# Side-chain swaps in a minibinder against YcnE

The target is the monooxygenase YcnE.

Target sequence: MLIVHAKLPILPEKREEFLGAVTGLIEASNAEEGVLSYRLFESVDTPNEFLMFEHYVDDAALTTHLQSPHFQAAGGALGGWLSGPPSVTKHEAGEGVDVPLG

Starting minibinder: SLEAFRRLPPAKQEKIINLATQIAQMMMINDNYYPNMIARTREAGEADAEAKVRQLKAEYRAKMEKLTRKFREGLAEIINN

Folding the sequences together gives this model.
Amino acid sequence: MLIVHAKLPILPEKREEFLGAVTGLIEASNAEEGVLSYRLFESVDTPNEFLMFEHYVDDAALTTHLQSPHFQAAGGALGGWLSGPPSVTKHEAGEGVDVPLG
Amino acid sequence: SLEAFRRLPPAKQEKIINLATQIAQMMMINDNYYPNMIARTREAGEADAEAKVRQLKAEYRAKMEKLTRKFREGLAEIINN
């Protein structure tokens, strides 16, 4: 399995434009068979710093996602919304196990 | 080359396509970000605008060089293993 973190710092004046566009991206991405999770989070202590948490069955699923019309459209627009360089990391992961919390 | 690629096992062909696709998309993101930020920095017109632009250009170059290196290293690993 693959976990991808896309850290996206967004210009405050572009926030609503960004959120409007990613709603469709999130919906379409979660409809992809190889996408296990595609969710947007925002840092509570750093406004407009977003994380897209992406979870794929394998590398082929990630490639399919990157080639999709919904990703291509969002990726093409993203550069104008960013307040700083994005950070995208890919992590190979096994099946998750529960951690005893007490 | 295309001839060499076609002789590789299908699993290696797929890994190479995945690598190339992922690298190309990261390059596209940087190609969209850095020119926009440079233009915005110049439009702001502050006294240190050109110093900031020089720094942004250096960062952009370094990012693209790193991505090119990742592609070459990843390709060699797939071919040799």

All structures and binding effects described here are computed estimates, and none has been tested experimentally.

## 1. N36Y

Swapping the binder's N36 for tyrosine was predicted to destabilize the complex severely. The asparagine, on binder helix 2, had only grazed target G79 and G80, and the variant could not be placed reliably. A bulky ring may not fit so close to that loop. The starting design was retained.

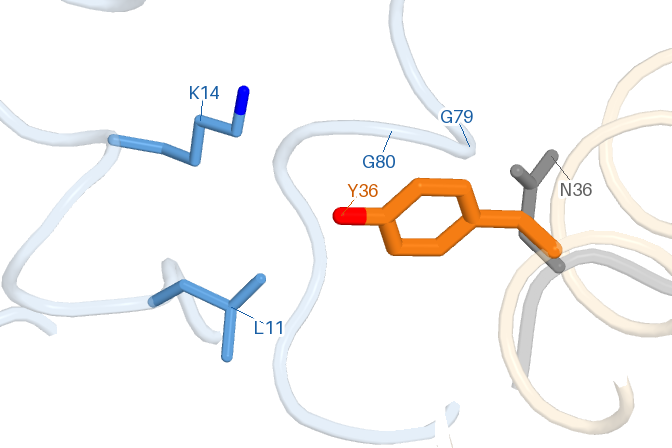
N36Y, with the old side chain in gray, the new one in orange and target L11, K14, G79 and G80 in blue. Throughout, dashed lines are the polar contacts of just the one model drawn; only those that persist from model to model count as bonds in the text.

## 2. Q22L

With Q22L, computed binding went down sharply. The glutamine, also on helix 2, had hydrogen-bonded to target D59 and K90 while resting against L62 and L66. Leucine cannot make those bonds, which may be why no dependable binding arrangement emerged. Q22 stayed.

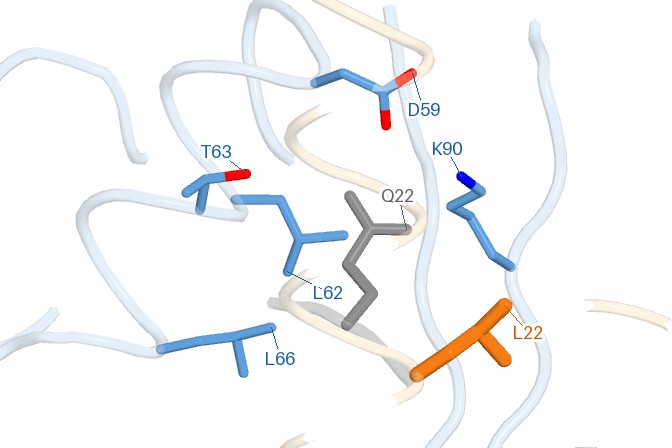
Q22L laid onto the earlier design's pose, with target D59, L62, T63, L66 and K90.

## 3. N32G

N32G was predicted to strengthen binding. The asparagine had hydrogen-bonded to the backbone of target G75, whereas glycine only brushed G79 and G80. However, binder I29 gained contact with target L78, so removing the side chain may have let the helix settle against this glycine-rich stretch. This variant became the best design so far.

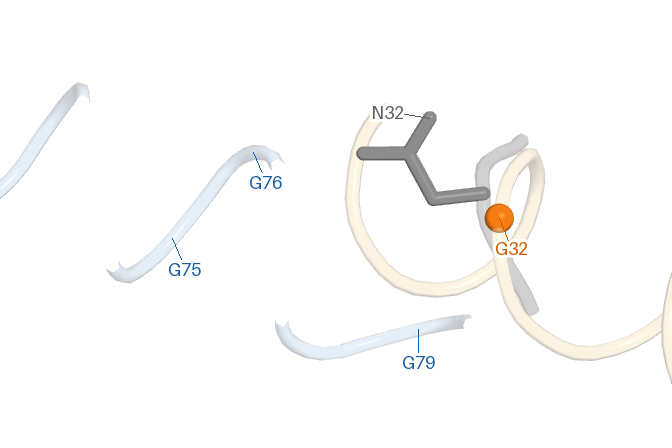
N32G beside target G75, G76 and G79.

## 4. Y34E

Added to the N32G design, Y34E was predicted to be strongly deleterious and was dropped. The tyrosine had made only glancing contact with target P85, yet the glutamate variant had no reliable position on the target. So faint a contact does not explain the size of the loss.

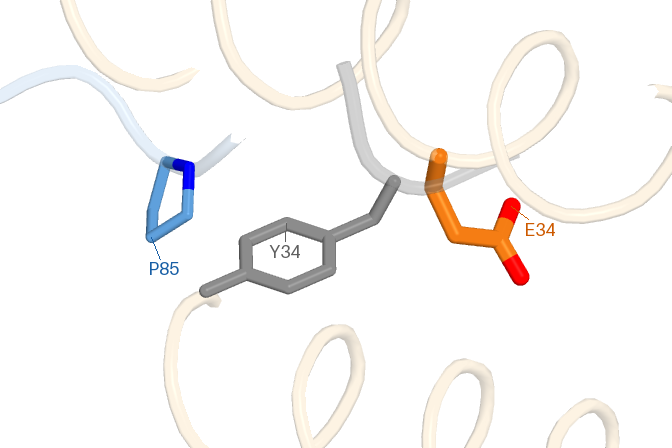
Y34E near target P85.

## 5. E14D

Computed binding was essentially unchanged by E14D. Glutamate had just reached target A60, and the shorter aspartate kept the charge but made no lasting contact. The position appeared peripheral, and E14 was kept.

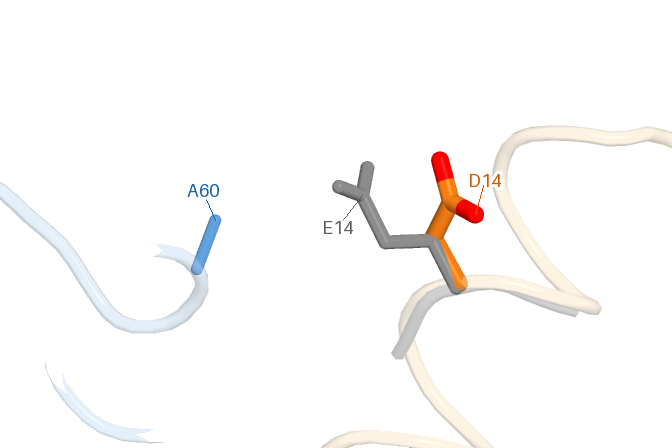
E14D near target A60.

## 6. M37W

The M37W swap was predicted to weaken binding. Tryptophan preserved methionine's contact with target S83 and also reached L11, but binder M28 lost target G76 and binder I29 lost target L78. The large ring may have gained its local contact by disturbing the fit further along the helix. It was not carried forward.

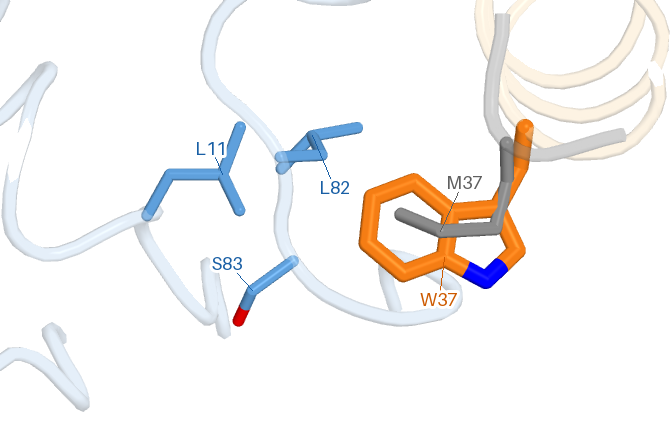
M37W with target L11, L82 and S83.

## 7. M28A

M28A was predicted to destabilize the complex greatly. Methionine had lain across target G75 and G76, where the absence of side chains leaves backbone open to packing, and alanine made no persistent contact. Binder Y33 and N36 gained contacts with target G79 and G80, respectively, but binder N18 lost target D59 and T63, and binder T21 also lost T63. Without the methionine's support, the helix may have tilted. M28 stayed.

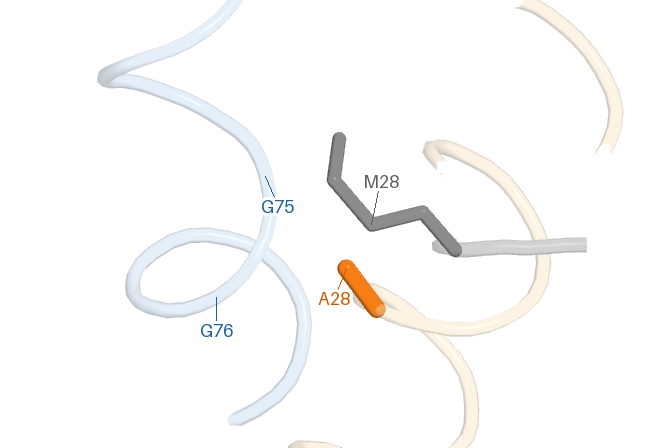
M28A opposite target G75 and G76.

## 8. M26L

Computed binding went down with M26L, and the swap was discarded. Both side chains touched target V88, but binder T21 lost target T63, and binder Q22 lost its hydrogen bond to target D59 and its contact with L62. Branched leucine may have nudged the helix where flexible methionine could adapt.

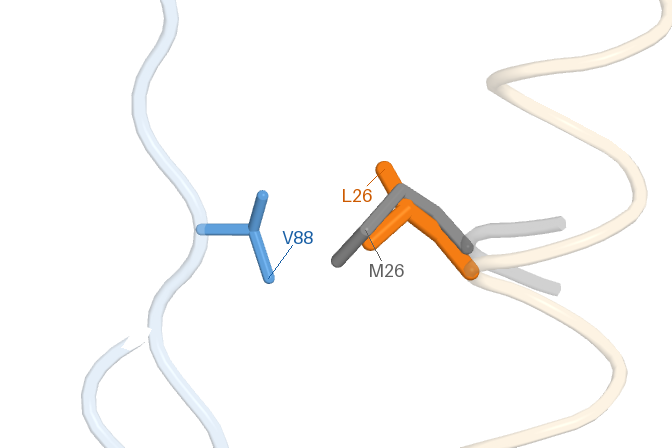
M26L beside target V88.

## 9. I29W

I29W was predicted to be neutral. Isoleucine had touched target L78 and P86; tryptophan added L8, F71, V88 and a hydrogen bond to the G75 backbone. Binder M26 and N30 also met target P86, and binder Y33 formed a backbone hydrogen bond with target G79, while binder T21 lost target Q67. The richer contacts brought no clear predicted gain, for reasons they do not reveal, and I29 remained.

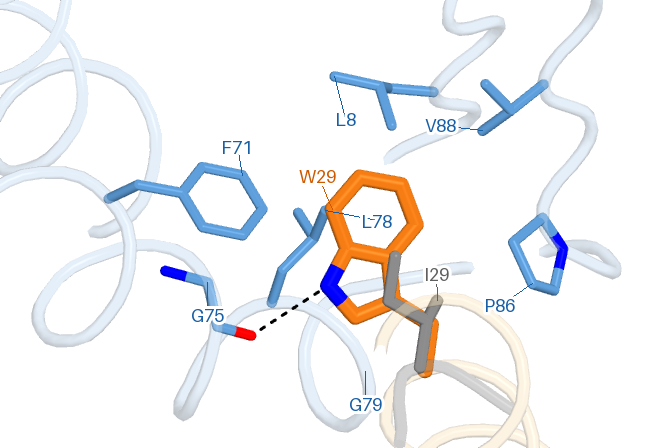
I29W among target L8, F71, G75, L78, P86 and V88.

## 10. T21V

For T21V, the prediction was weaker binding. Threonine had rested against target T63, L66 and Q67, but valine kept only L66. Binder N18 and Q22 both lost target D59, and Q22 also lost L62, although binder N36 gained a hydrogen bond to the target G80 backbone. Since valine is similar in size, threonine's hydroxyl probably suited this partly polar patch better. T21 was kept.

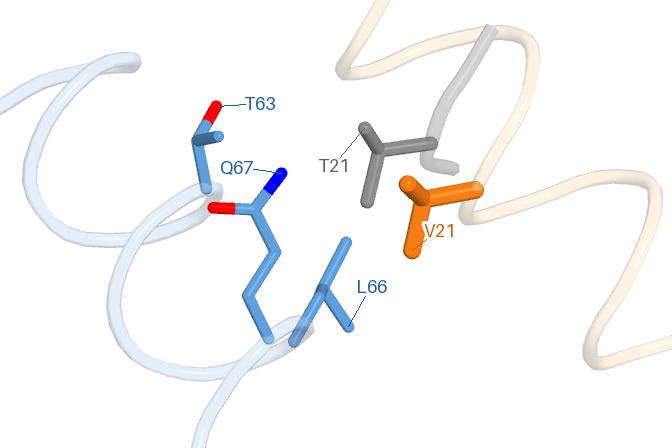
T21V facing target T63, L66 and Q67.

## 11. Y33H

Y33H sent computed binding steeply down. Tyrosine had covered L82, G84 and P85 in a target loop, and the histidine variant yielded no trustworthy bound structure. A smaller, more polar ring may cover that surface poorly. The N32G variant remained the best design so far.

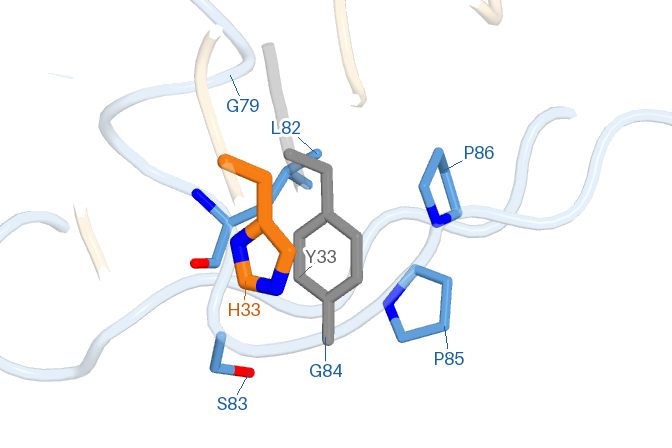
Y33H with target G79 and the stretch from L82 to P86.

## 12. N30W

The N30W swap was predicted to stabilize the complex. Asparagine had scarcely reached target P86, whereas tryptophan lay against both P85 and P86. Proline rings pair well with aromatic faces, a plausible source of the gain. Binder M28 exchanged target G76 for F71 and binder N36 gained target G79, while binder I29 and M37 lost target L78 and S83, respectively. N30W joined N32G in the best design so far.

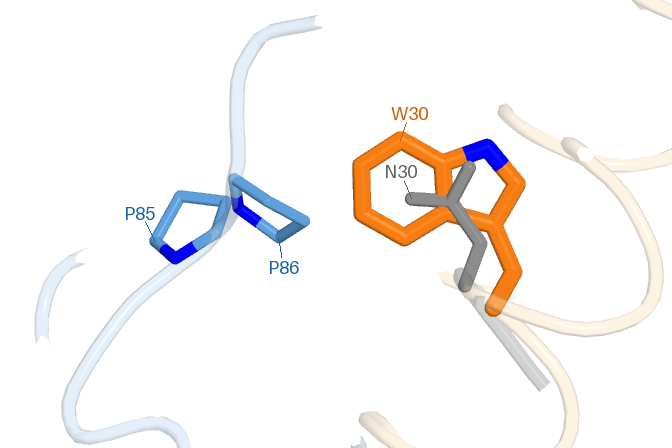
N30W beside target P85 and P86.

## 13. N18M

On that background, N18M was predicted to be deleterious and was set aside. Asparagine had touched target D59 and hydrogen-bonded to T63. Methionine touched both, plus A60, but lacked the hydrogen bond, which may account for the decline. Binder Q22 also lost target L62, and binder M26 lost target V88.

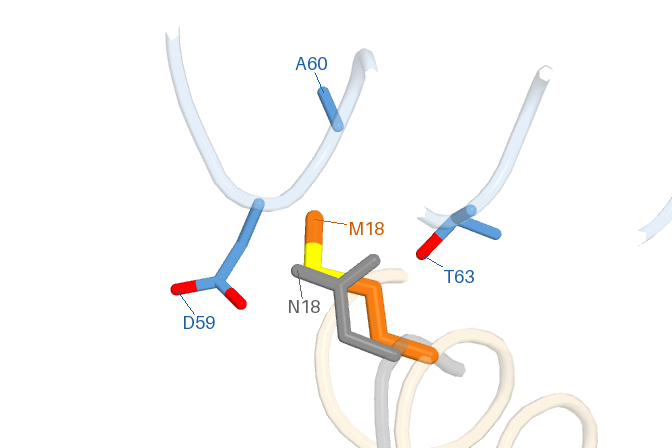
N18M with target D59, A60 and T63.

## 14. N18D

N18D left computed binding about where it was. Aspartate kept the contact with target D59 and the hydrogen bond to T63, though it placed a negative charge beside that of D59. Keeping the bond seemed to matter more than the possible repulsion. The design retained N18.

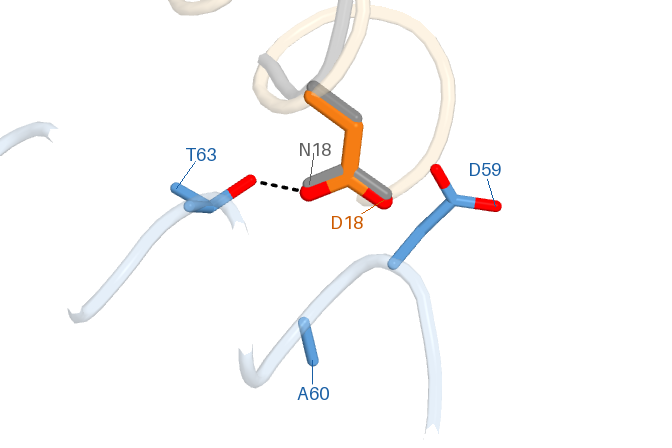
N18D with target D59, A60 and T63.

## 15. Q25T

Computed binding went up with Q25T. Threonine sat against target L66 and F71, just as glutamine had, and binder I29 lost target P86, so the contacts offered no clear explanation. A compact side chain might give up less freedom on meeting this hydrophobic patch. Q25T was carried forward with N30W and N32G.

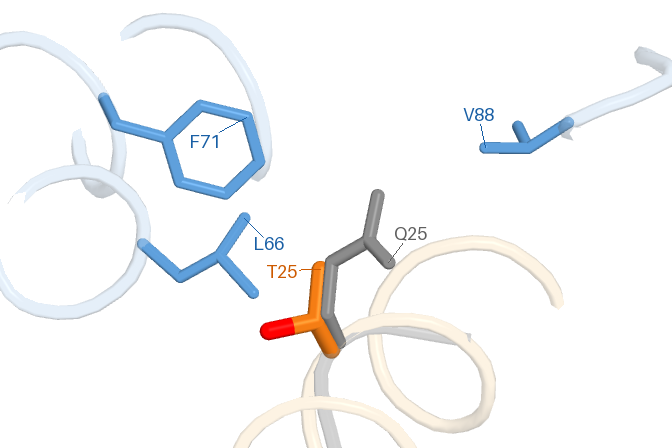
Q25T near target L66, F71 and V88.

## 16. N18H

The predicted effect of N18H was neutral, and it was not adopted. Histidine preserved asparagine's contact with target D59 and its hydrogen bond to T63, and added A60. Together with the methionine and aspartate variants, this suggested that bonding to T63 counted for more here than extra packing.

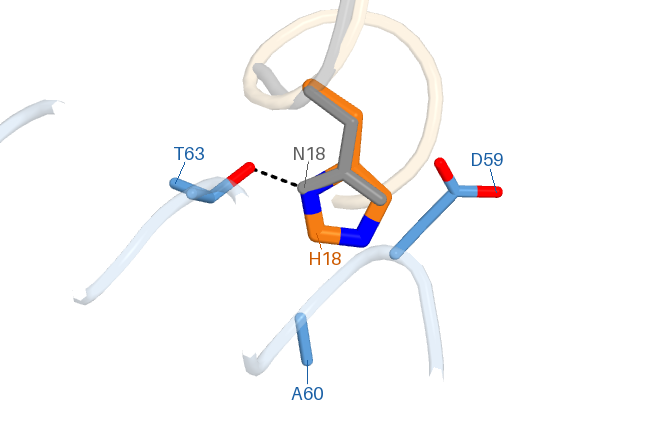
N18H with target D59, A60 and T63.

## 17. M37A

M37A made little difference to computed binding. In the best design so far, methionine was again touching target S83. Alanine gave up that contact, while binder I29 regained target P86 and binder R40 hydrogen-bonded to the backbone of target L82. The position thus seemed to tolerate trimming better than the bulk of tryptophan. M37 was left in place.

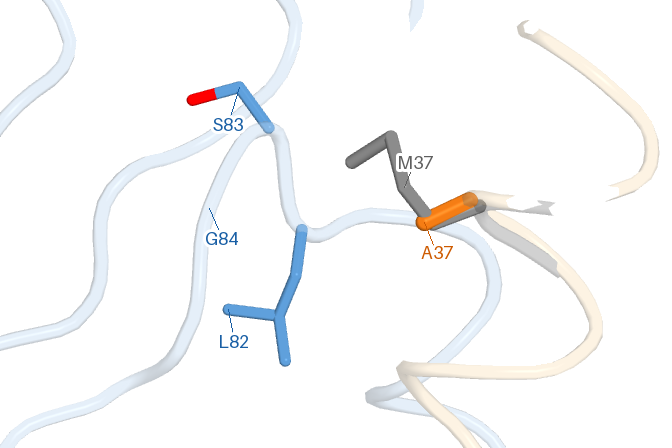
M37A beside target L82, S83 and G84.

## 18. Y33M

Y33M was predicted to weaken binding and was not kept. Methionine met target L82, G84 and P85, as tyrosine had. Binder M28, I29 and R40 gained contacts with target G76, P86 and L82, respectively, while binder N36 lost target G79. Taken with the histidine result, this suggested that the loop favors tyrosine's broad ring over a smaller ring or a flexible chain.

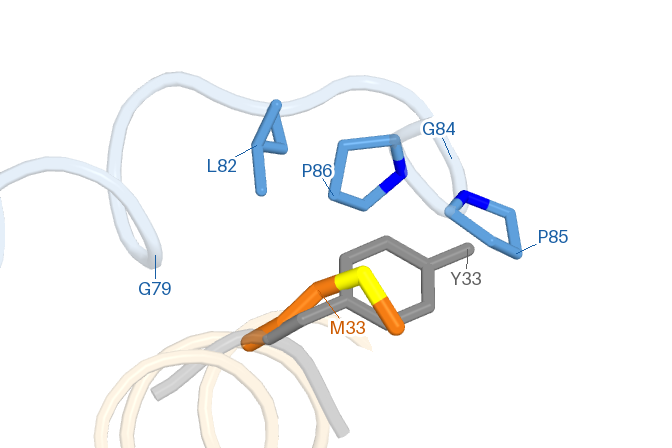
Y33M with target G79, L82, G84, P85 and P86.

## The final design and what YcnE favors

The best design overall combined Q25T, N30W and N32G. It had a confidently modeled interface and was predicted to bind far better than the start.

Final sequence: SLEAFRRLPPAKQEKIINLATQIATMMMIWDGYYPNMIARTREAGEADAEAKVRQLKAEYRAKMEKLTRKFREGLAEIINN

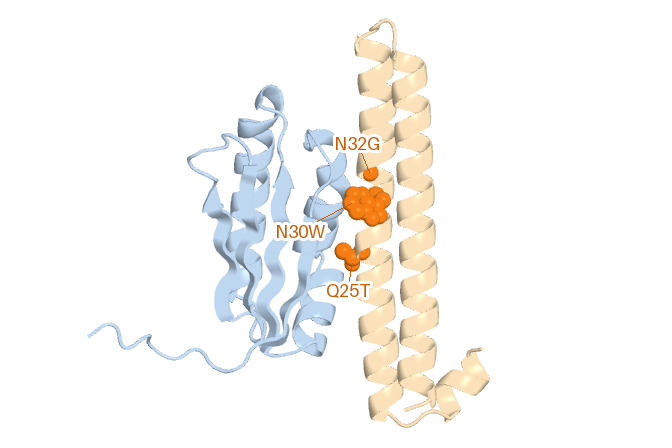
The whole final complex, with the target in pale blue, the binder in pale orange and the Q25T, N30W and N32G swaps as orange spheres.

The predictions favor an interface carried by binder helix 2, beginning with polar side chains. Position 18 is best served by a hydrogen-bond partner for target T63, whether asparagine, aspartate or histidine. Binder T21 bonds to target Q67 in the final model, and binder Q22 to target D59 and K90.

Further along, the models favor close packing: compact T25 against target L66 and F71, flexible M26 against target V88, long M28 over target F71 and G75, and glycine at binder position 32 opposite the glycine-rich stretch. The target loop from L82 to P86 favors broad aromatic rings, supplied by binder W30 and Y33.

The predictions argue against hydrophobic replacements at binder positions 18, 21 and 22, leucine at 26, trimming M28, replacing Y33, glutamate at 34, and large rings at 36 or 37. Positions 14, 29 and 37 allow some variation, but added contacts alone do not ensure stronger predicted binding.